# Shaping a nanobody against a Vibrio acyl carrier protein

A glutamate at the start of a helix, just past a pair of loop arginines, is the landmark of this site on a Vibrio acyl carrier protein. Beyond it, the helix presents small and hydrophobic side chains before reaching another glutamate. The structures and binding effects described here came from a predictive model and are presumably sensible estimates, but none was measured.

Target: MNDSQVFQLIKDAMVELFELDPNDVVLDAHIVDDLELDSIDAVDLIVHLQRQTDIKIKPEEFKSVRRVEDIVAVVLSLVETAEA

Starting nanobody: QVQLVESGGGLVQAGGSLRLSCAASGRTSRHLNIGWFRQAPGKEREIVGAIAGLSGRTYYADSVRGRVTISRDYAQNTVYLQMNSLKPEDTAVYYCAAGRGALGGFLDGFGADLYWGQGTQVTVSS

Co-folded model of the target and the binder:
Amino acid sequence: MNDSQVFQLIKDAMVELFELDPNDVVLDAHIVDDLELDSIDAVDLIVHLQRQTDIKIKPEEFKSVRRVEDIVAVVLSLVETAEA
Amino acid sequence: QVQLVESGGGLVQAGGSLRLSCAASGRTSRHLNIGWFRQAPGKEREIVGAIAGLSGRTYYADSVRGRVTISRDYAQNTVYLQMNSLKPEDTAVYYCAAGRGALGGFLDGFGADLYWGQGTQVTVSS
């Protein structure tokens, strides 16, 4: 998967799970400040993404996540590792 | 499988300017975070600044904020560090680094998944 495909996957997941406005889910959106999501929401997103991608995502991978772009970067990194 | 080659280092007088280049090759992608670390003699390597691969958002360490600018040429696969108002305390070996994942993790400079260049010496004389 490329970066555009991963971004769209994550955007669709966030819109579906959290009923977000698709126009608000942009790469530089701050998860807490702009999207008003918390740690429980993060767990829900991880579970959803693991089911869709069949890739294991450890909570520690999300430790440095602050913005939507960080989620995309973590997933891209894991996809690249799994294909190796 | 990512190679980084720094260039542009040298000797410059205090108050001067210098532009460093980091050319990336190998298995590169536009979502790599790329940034600059520096290590002065007897000190630990520290972050100078970075550019996030996906968004292009930049980060600058407080010690250099307002004096440096990072820019990226996607066609040339090159990242530039423009340094102005240089001080003797900026003397160090400057390393280009690249890494995947969240920008915050990259800024820490830890981990086995980072790619490092060989370094370029910057010397600022008084």

Numbering runs sequentially along each chain rather than following an antibody scheme. All mutations were in the nanobody, and each variant was compared with the reference, the best design up to that point.

## His31Tyr/Arg100Ser/Ala102Val/Leu103Phe

His31 in CDR1 lay against target Leu76 and hydrogen-bonded to target Glu80, which also formed a salt bridge with Arg100 in CDR3. Ala102 contacted target Ser64 and Asp70, and the Leu103 backbone hydrogen-bonded to that aspartate.

Together, the mutations were predicted to weaken binding, and no reliable complex emerged. Replacing both partners of Glu80 while enlarging CDR3 side chains may have disturbed the fit.

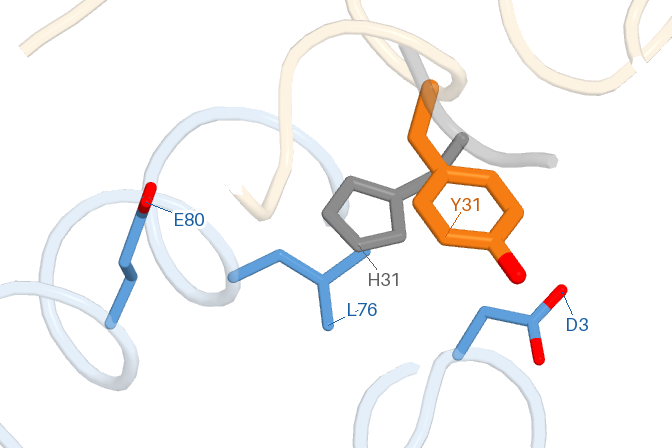
His31Tyr is shown near target Asp3, Leu76 and Glu80, with the old side chain gray, the new one orange and the target's residues blue. The close-ups each come from a single predicted structure, whose polar contacts are dashed; the text goes by what most predictions agree on, which may be fewer bonds.

## Arg30Lys/Arg100His/Gly101Tyr/Ala102Met

Arg30 grazed target Asp3, and Gly101 skimmed target Ala73, Val74 and Ser77, between the Arg100 salt bridge and the Ala102 contacts.

Predicted binding weakened, and the nanobody's position became uncertain. Tyrosine and methionine may have been too bulky for a loop running so close to the helix.

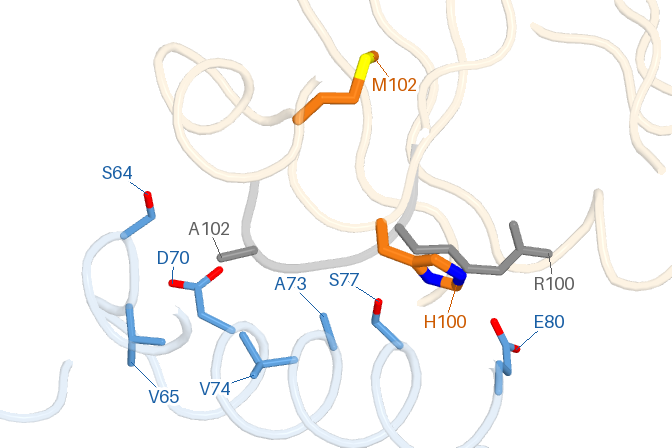
Arg100His and Ala102Met are overlaid on the reference pose near target Ser64, Asp70, Ser77 and Glu80.

## Ser29Ile/His31Tyr/Ala52Leu/Ser55Arg

Ser29 lightly touched target Glu80, the hydrogen-bond partner of His31. In CDR2, Ala52 brushed target Glu69 and Ser55 hydrogen-bonded to it.

This set was predicted to weaken binding and gave no dependable pose. Arginine could have lost the serine's short hydrogen bond while bringing positive charge near target Arg67. The starting design remained the reference.

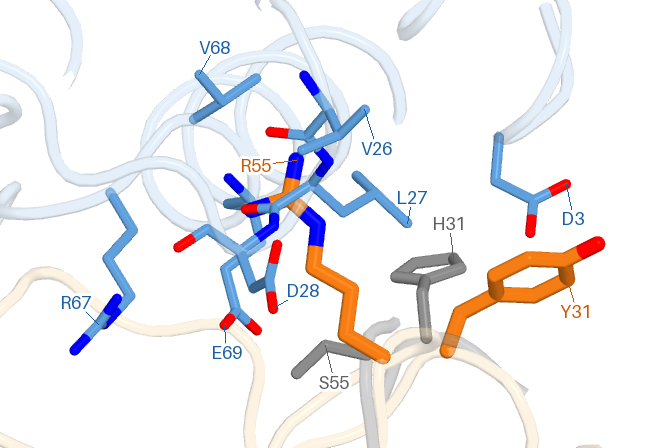
His31Tyr and Ser55Arg are superimposed on the reference pose near target Asp3, Leu27, Arg67 and Glu69.

## Ala102Pro/Gly105Ala

Ala102 rested on target Ser64 and Asp70, while the Gly105 backbone hydrogen-bonded to Ser64.

Predicted binding was essentially unchanged, so the reference stayed. Proline kept the alanine's contacts and reached target Val74, but Ala105 only brushed Ser64. Better packing may have offset the lost hydrogen bond.

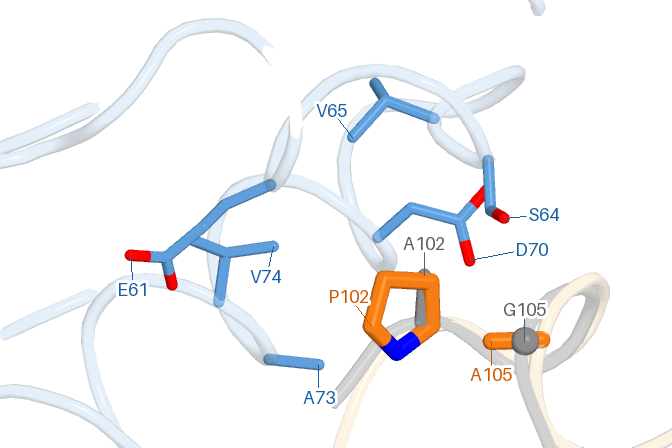
Ala102Pro and Gly105Ala appear beside target Ser64, Asp70 and Val74.

## Arg100Gln/Gly104Asn

Arg100 paired with target Glu80, and Gly104 had only a glancing contact with target Ser64.

The pair was predicted to leave binding about the same and was not kept. Gln100 hydrogen-bonded to Glu80 and lay against target Ser77, while Asn104 settled on Ser64. A positive charge at position 100 therefore seemed dispensable.

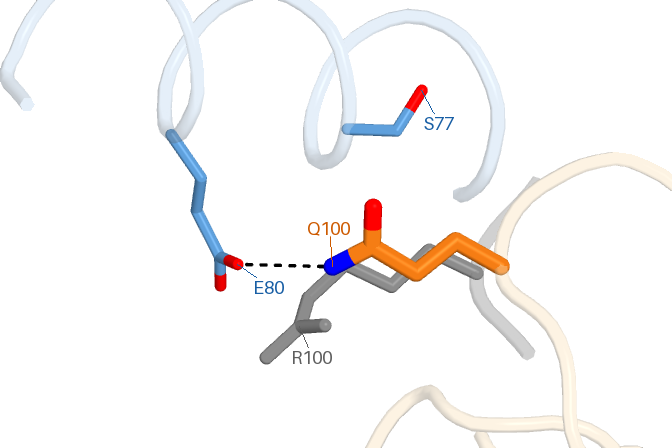
Arg100Gln is drawn with target Ser77 and Glu80.

## Arg30Asn/Leu32Tyr/Ala102Pro/Gly104Ile

Arg30 grazed target Asp3, and Leu32 had no consistent partner. Ala102 sat on target Ser64 and Asp70, with Gly104 just reaching Ser64.

This combination was predicted to strengthen binding and became the reference. Pro102 again added target Val74, and Ile104 packed against target Arg66, although Gly105 lost its hydrogen bond to Ser64. Neither Asn30 nor Tyr32 made a lasting contact. Arginine's hydrocarbon stem can support a hydrophobic neighbor, making Ile104 a plausible contributor, though it was not tested alone.

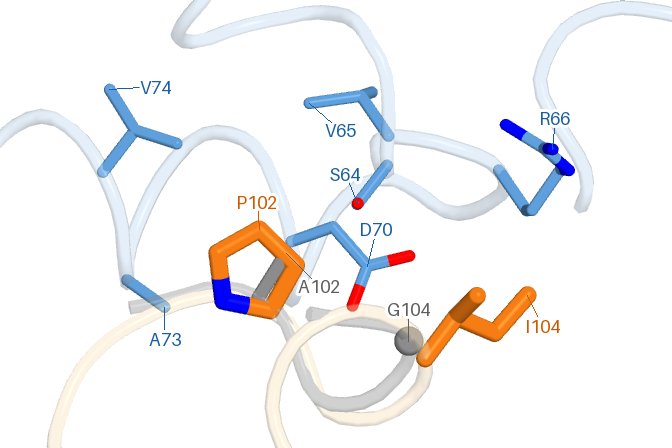
Ala102Pro and Gly104Ile are shown with target Ser64, Arg66, Asp70 and Val74.

## Ala52Thr/Arg100Leu

Ala52 lay at the edge of target Glu69. Arg100 now contacted target Ser77 alongside its salt bridge to Glu80.

The mutations were predicted to weaken binding sharply, leaving no credible pose. Leucine cannot replace a polar bond to glutamate, which may have mattered in this background.

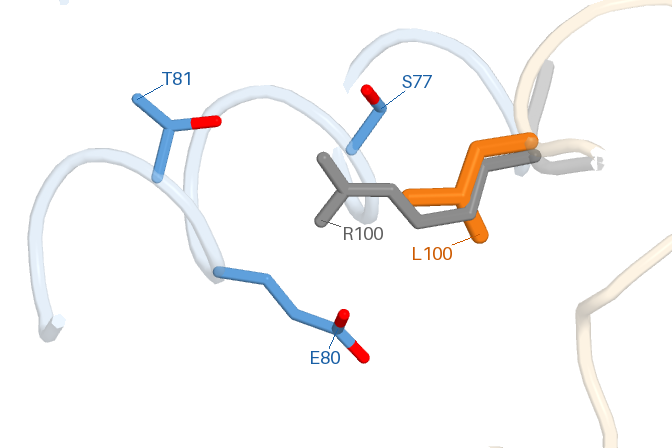
Arg100Leu is drawn near target Ser77, Glu80 and Thr81.

## His31Ser/Asp113Ile

His31 still touched target Leu76 and hydrogen-bonded to Glu80. Asp113, late in CDR3, had no regular contact with the target.

A large weakening of binding was predicted, with no settled complex. Losing the histidine's contacts or altering the shape of CDR3 could have been responsible; the pair could not distinguish these explanations.

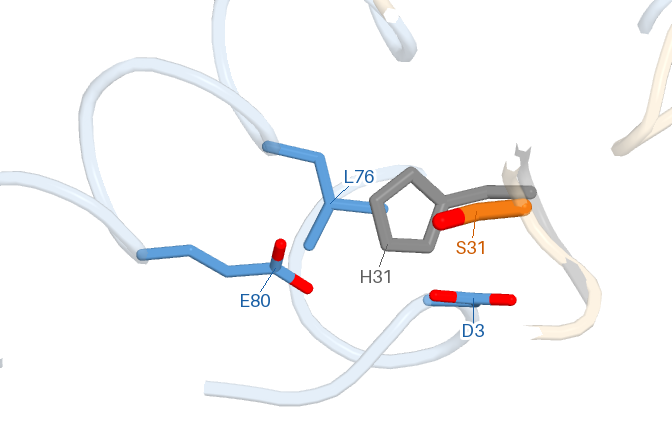
His31Ser is shown with target Asp3, Leu76 and Glu80.

## His31Ser/Arg100Leu/Gly101Val/Gly105Ala

His31 and Arg100 both held target Glu80, while also touching target Leu76 and Ser77, respectively. Gly101 skimmed target Ala73, and Gly105 skimmed target Ser64.

The variant was predicted to strengthen binding greatly and became the reference. Leu100 lay across target Ala73, Leu76 and Ser77, while Ser31 lightly touched target Asp3, Val72 and Leu76. Val101 and Ala105 kept the glycines' faint contacts. Pro102 gained target Val65, and Leu54 in CDR2 lost its packing on Ala73 and Leu76.

His31Ser and Arg100Leu had each appeared in a variant with much weaker predicted binding, so context mattered. Perhaps shrinking residue 31 made room for leucine on the helix, or replacing the glycines steadied CDR3.

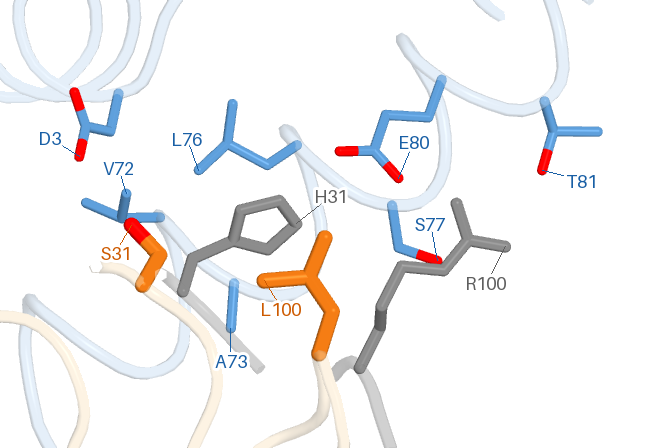
Arg100Leu and His31Ser appear with target Asp3, Val72, Ala73, Leu76 and Ser77.

## Ser29Gly/Leu100Phe/Pro102Glu/Ile104Leu

Ser29 grazed target Leu76, and Leu100 covered target Ala73, Leu76 and Ser77. Pro102 nestled among target Ser64, Val65, Asp70 and Val74, while Ile104 leaned on target Arg66.

Binding was predicted to weaken greatly, and the nanobody could not be placed reliably. Glu102 would have put negative charge beside Asp70 in a partly hydrophobic niche, and Phe100 may have crowded the helix.

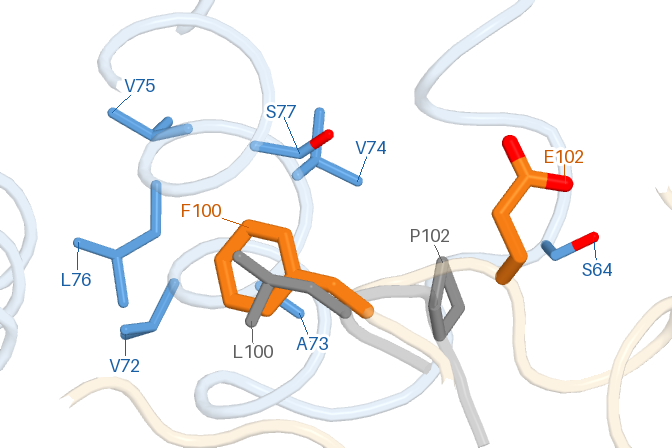
Pro102Glu and Leu100Phe are overlaid on the reference pose near target Ser64, Ala73, Val74 and Leu76.

## Ser29Asn/Ser31Thr/Arg57Lys/Pro102Arg

Ser29 and Ser31 made light contacts around target Leu76. Arg57 in CDR2 lay against target Arg67 despite their like charges, and Pro102 filled its niche by target Val74.

These mutations were predicted to weaken binding severely, with no trustworthy pose. A long, charged arginine was probably a poor substitute for the compact proline ring.

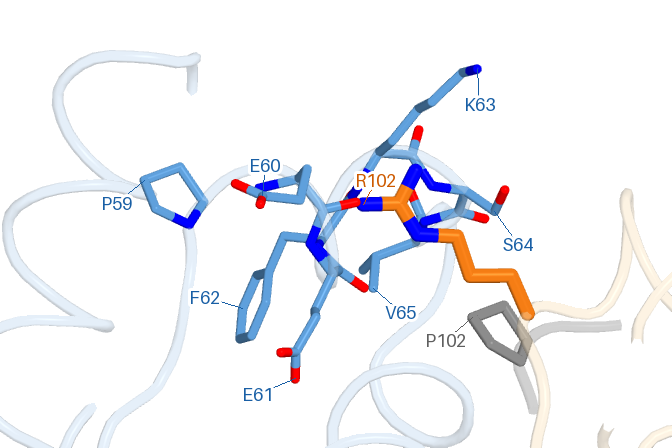
Pro102Arg is superimposed on the reference pose beside target Glu61, Lys63, Ser64 and Val65.

## Ser29Asn/Ser31Glu/Tyr32Arg/Ser55Ile

Ser29 brushed target Leu76, Ser31 brushed target Asp3, Val72 and Leu76, and Tyr32 just reached target Glu80. Ser55 hydrogen-bonded to target Glu69 through both backbone and side chain.

Much weaker binding was predicted, and the pose was unresolved. Isoleucine lacks the hydroxyl that served Glu69, and Glu31 may have been repelled by Asp3.

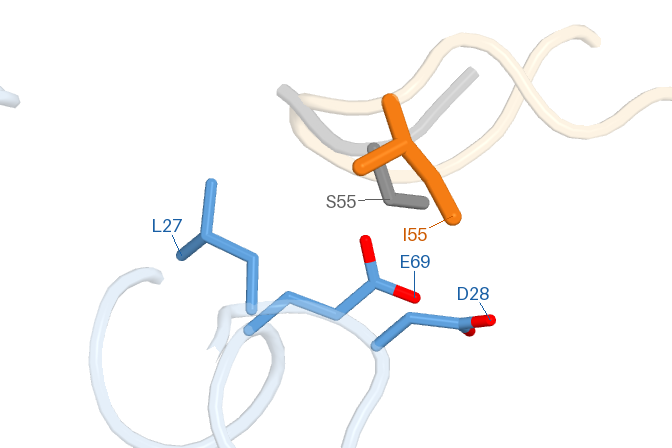
Ser55Ile is drawn with target Leu27, Asp28 and Glu69.

## Ser31His/Leu54Lys/Ile104His/Ala105Leu

Ser31 lay near target Asp3, and Leu54 packed against both Asp3 and target Leu27. Ile104 rested on target Arg66, while Ala105 grazed target Ser64.

The set was predicted to weaken binding substantially and yielded no convincing complex. Lysine and histidine may have spoiled the hydrophobic contacts at positions 54 and 104, and the restored His31 could have competed with Leu100 for space.

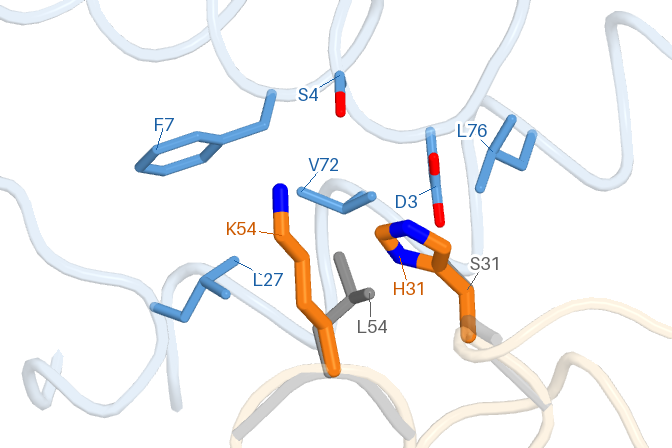
Leu54Lys and Ser31His are overlaid on the reference pose near target Asp3, Leu27, Val72 and Leu76.

## Leu100Val/Val101Leu/Pro102Ala/Phe110Pro

Leu100 and Pro102 packed along the target helix, with Val101 just touching target Ala73 between them. Phe110 had no persistent target contact.

Predicted binding weakened markedly, and no clear pose remained. Shorter side chains at 100 and 102 probably covered less of the helix, while Pro110 could have reshaped the loop.

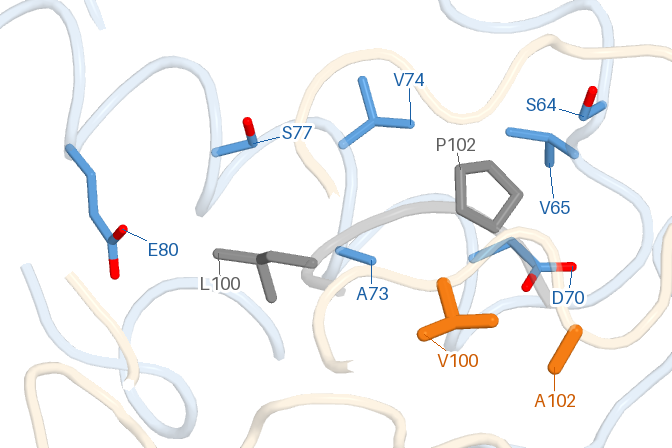
Leu100Val and Pro102Ala are placed on the reference pose near target Ser64, Asp70, Ala73, Val74 and Ser77.

## Ser29Thr/Ser31His/Arg57Lys/Pro102Gly

Ser29 and Ser31 both grazed target Leu76, Arg57 lay on target Arg67, and Pro102 contacted target Ser64, Val65, Asp70 and Val74.

This variant was predicted to weaken binding greatly, with the nanobody's placement in doubt. Glycine would have removed proline's packing and rigidity, though His31 or Lys57 may also have contributed.

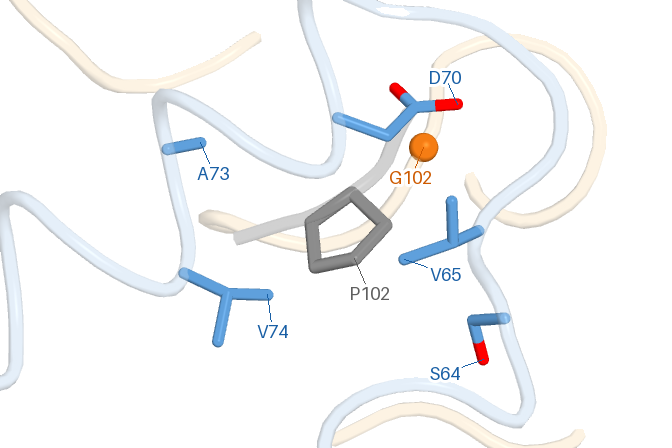
Pro102Gly is overlaid on the reference pose among target Ser64, Val65, Asp70 and Val74.

## Ala52Thr/Ile104Leu

Ala52 made only slight contact with target Glu69, and Ile104 packed against target Arg66.

The pair was predicted to strengthen binding and was kept. Thr52 pressed against Glu69 and hydrogen-bonded to it, while Leu104 preserved the Arg66 contact. Arg57 regained the salt bridge to Glu69 that it had in the starting design, and Thr28 in CDR1 gained a hydrogen bond to target Glu80. Fuller engagement of Glu69 is a likely explanation, although neither mutation was isolated and each had earlier accompanied a large predicted loss.

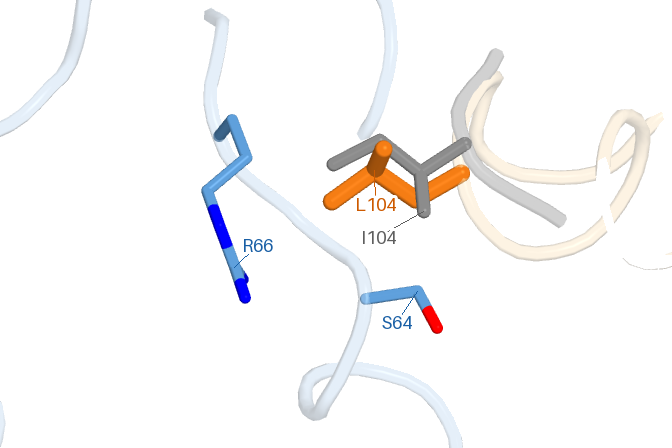
Ile104Leu is shown beside target Ser64 and Arg66.

## The resulting design

That variant was the best overall, with a confidently modelled interface and far stronger predicted binding than the start. It carried Arg30Asn/His31Ser/Leu32Tyr/Ala52Thr/Arg100Leu/Gly101Val/Ala102Pro/Gly104Leu/Gly105Ala.

Final nanobody: QVQLVESGGGLVQAGGSLRLSCAASGRTSNSYNIGWFRQAPGKEREIVGAITGLSGRTYYADSVRGRVTISRDYAQNTVYLQMNSLKPEDTAVYYCAAGLVPLLAFLDGFGADLYWGQGTQVTVSS

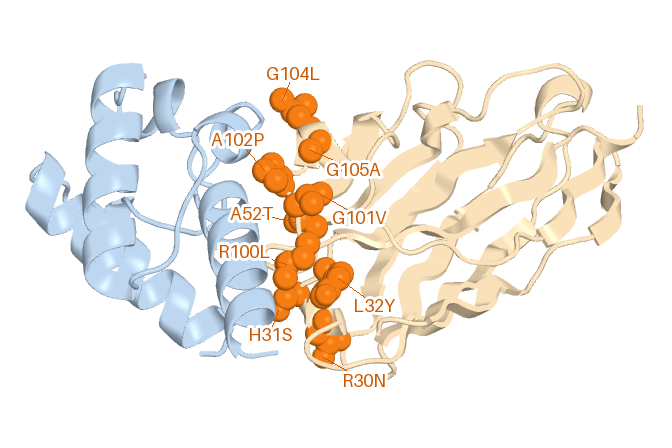
The final complex shows the target in pale blue and the nanobody in pale orange, with side chains that differ from the start as orange spheres.

## What this target wants from a binder

The predictions favored polar partners around target Glu69: hydroxyls from Thr52 and Ser55, and a salt bridge from Arg57. Beside them, Leu54 packed against target Asp3, Leu27, Glu69 and Val72. In CDR1, small polar residues sufficed, with Thr28 hydrogen-bonding to target Glu80 and Ser31 to target Asp3.

In CDR3, they favored moderately sized hydrophobic side chains: leucine at 100 over target Ala73, Leu76 and Ser77, proline at 102 by target Val65 and Val74, and leucine or isoleucine at 104 against target Arg66. The Leu103 backbone supplied a hydrogen bond to target Asp70.

The predictions disfavored variants with aromatics at 100 or 101, charge at 54 or 102, or a bulky replacement for Ser55. Those warnings all came from combined mutations, and the same side chain could fare very differently with different neighbors.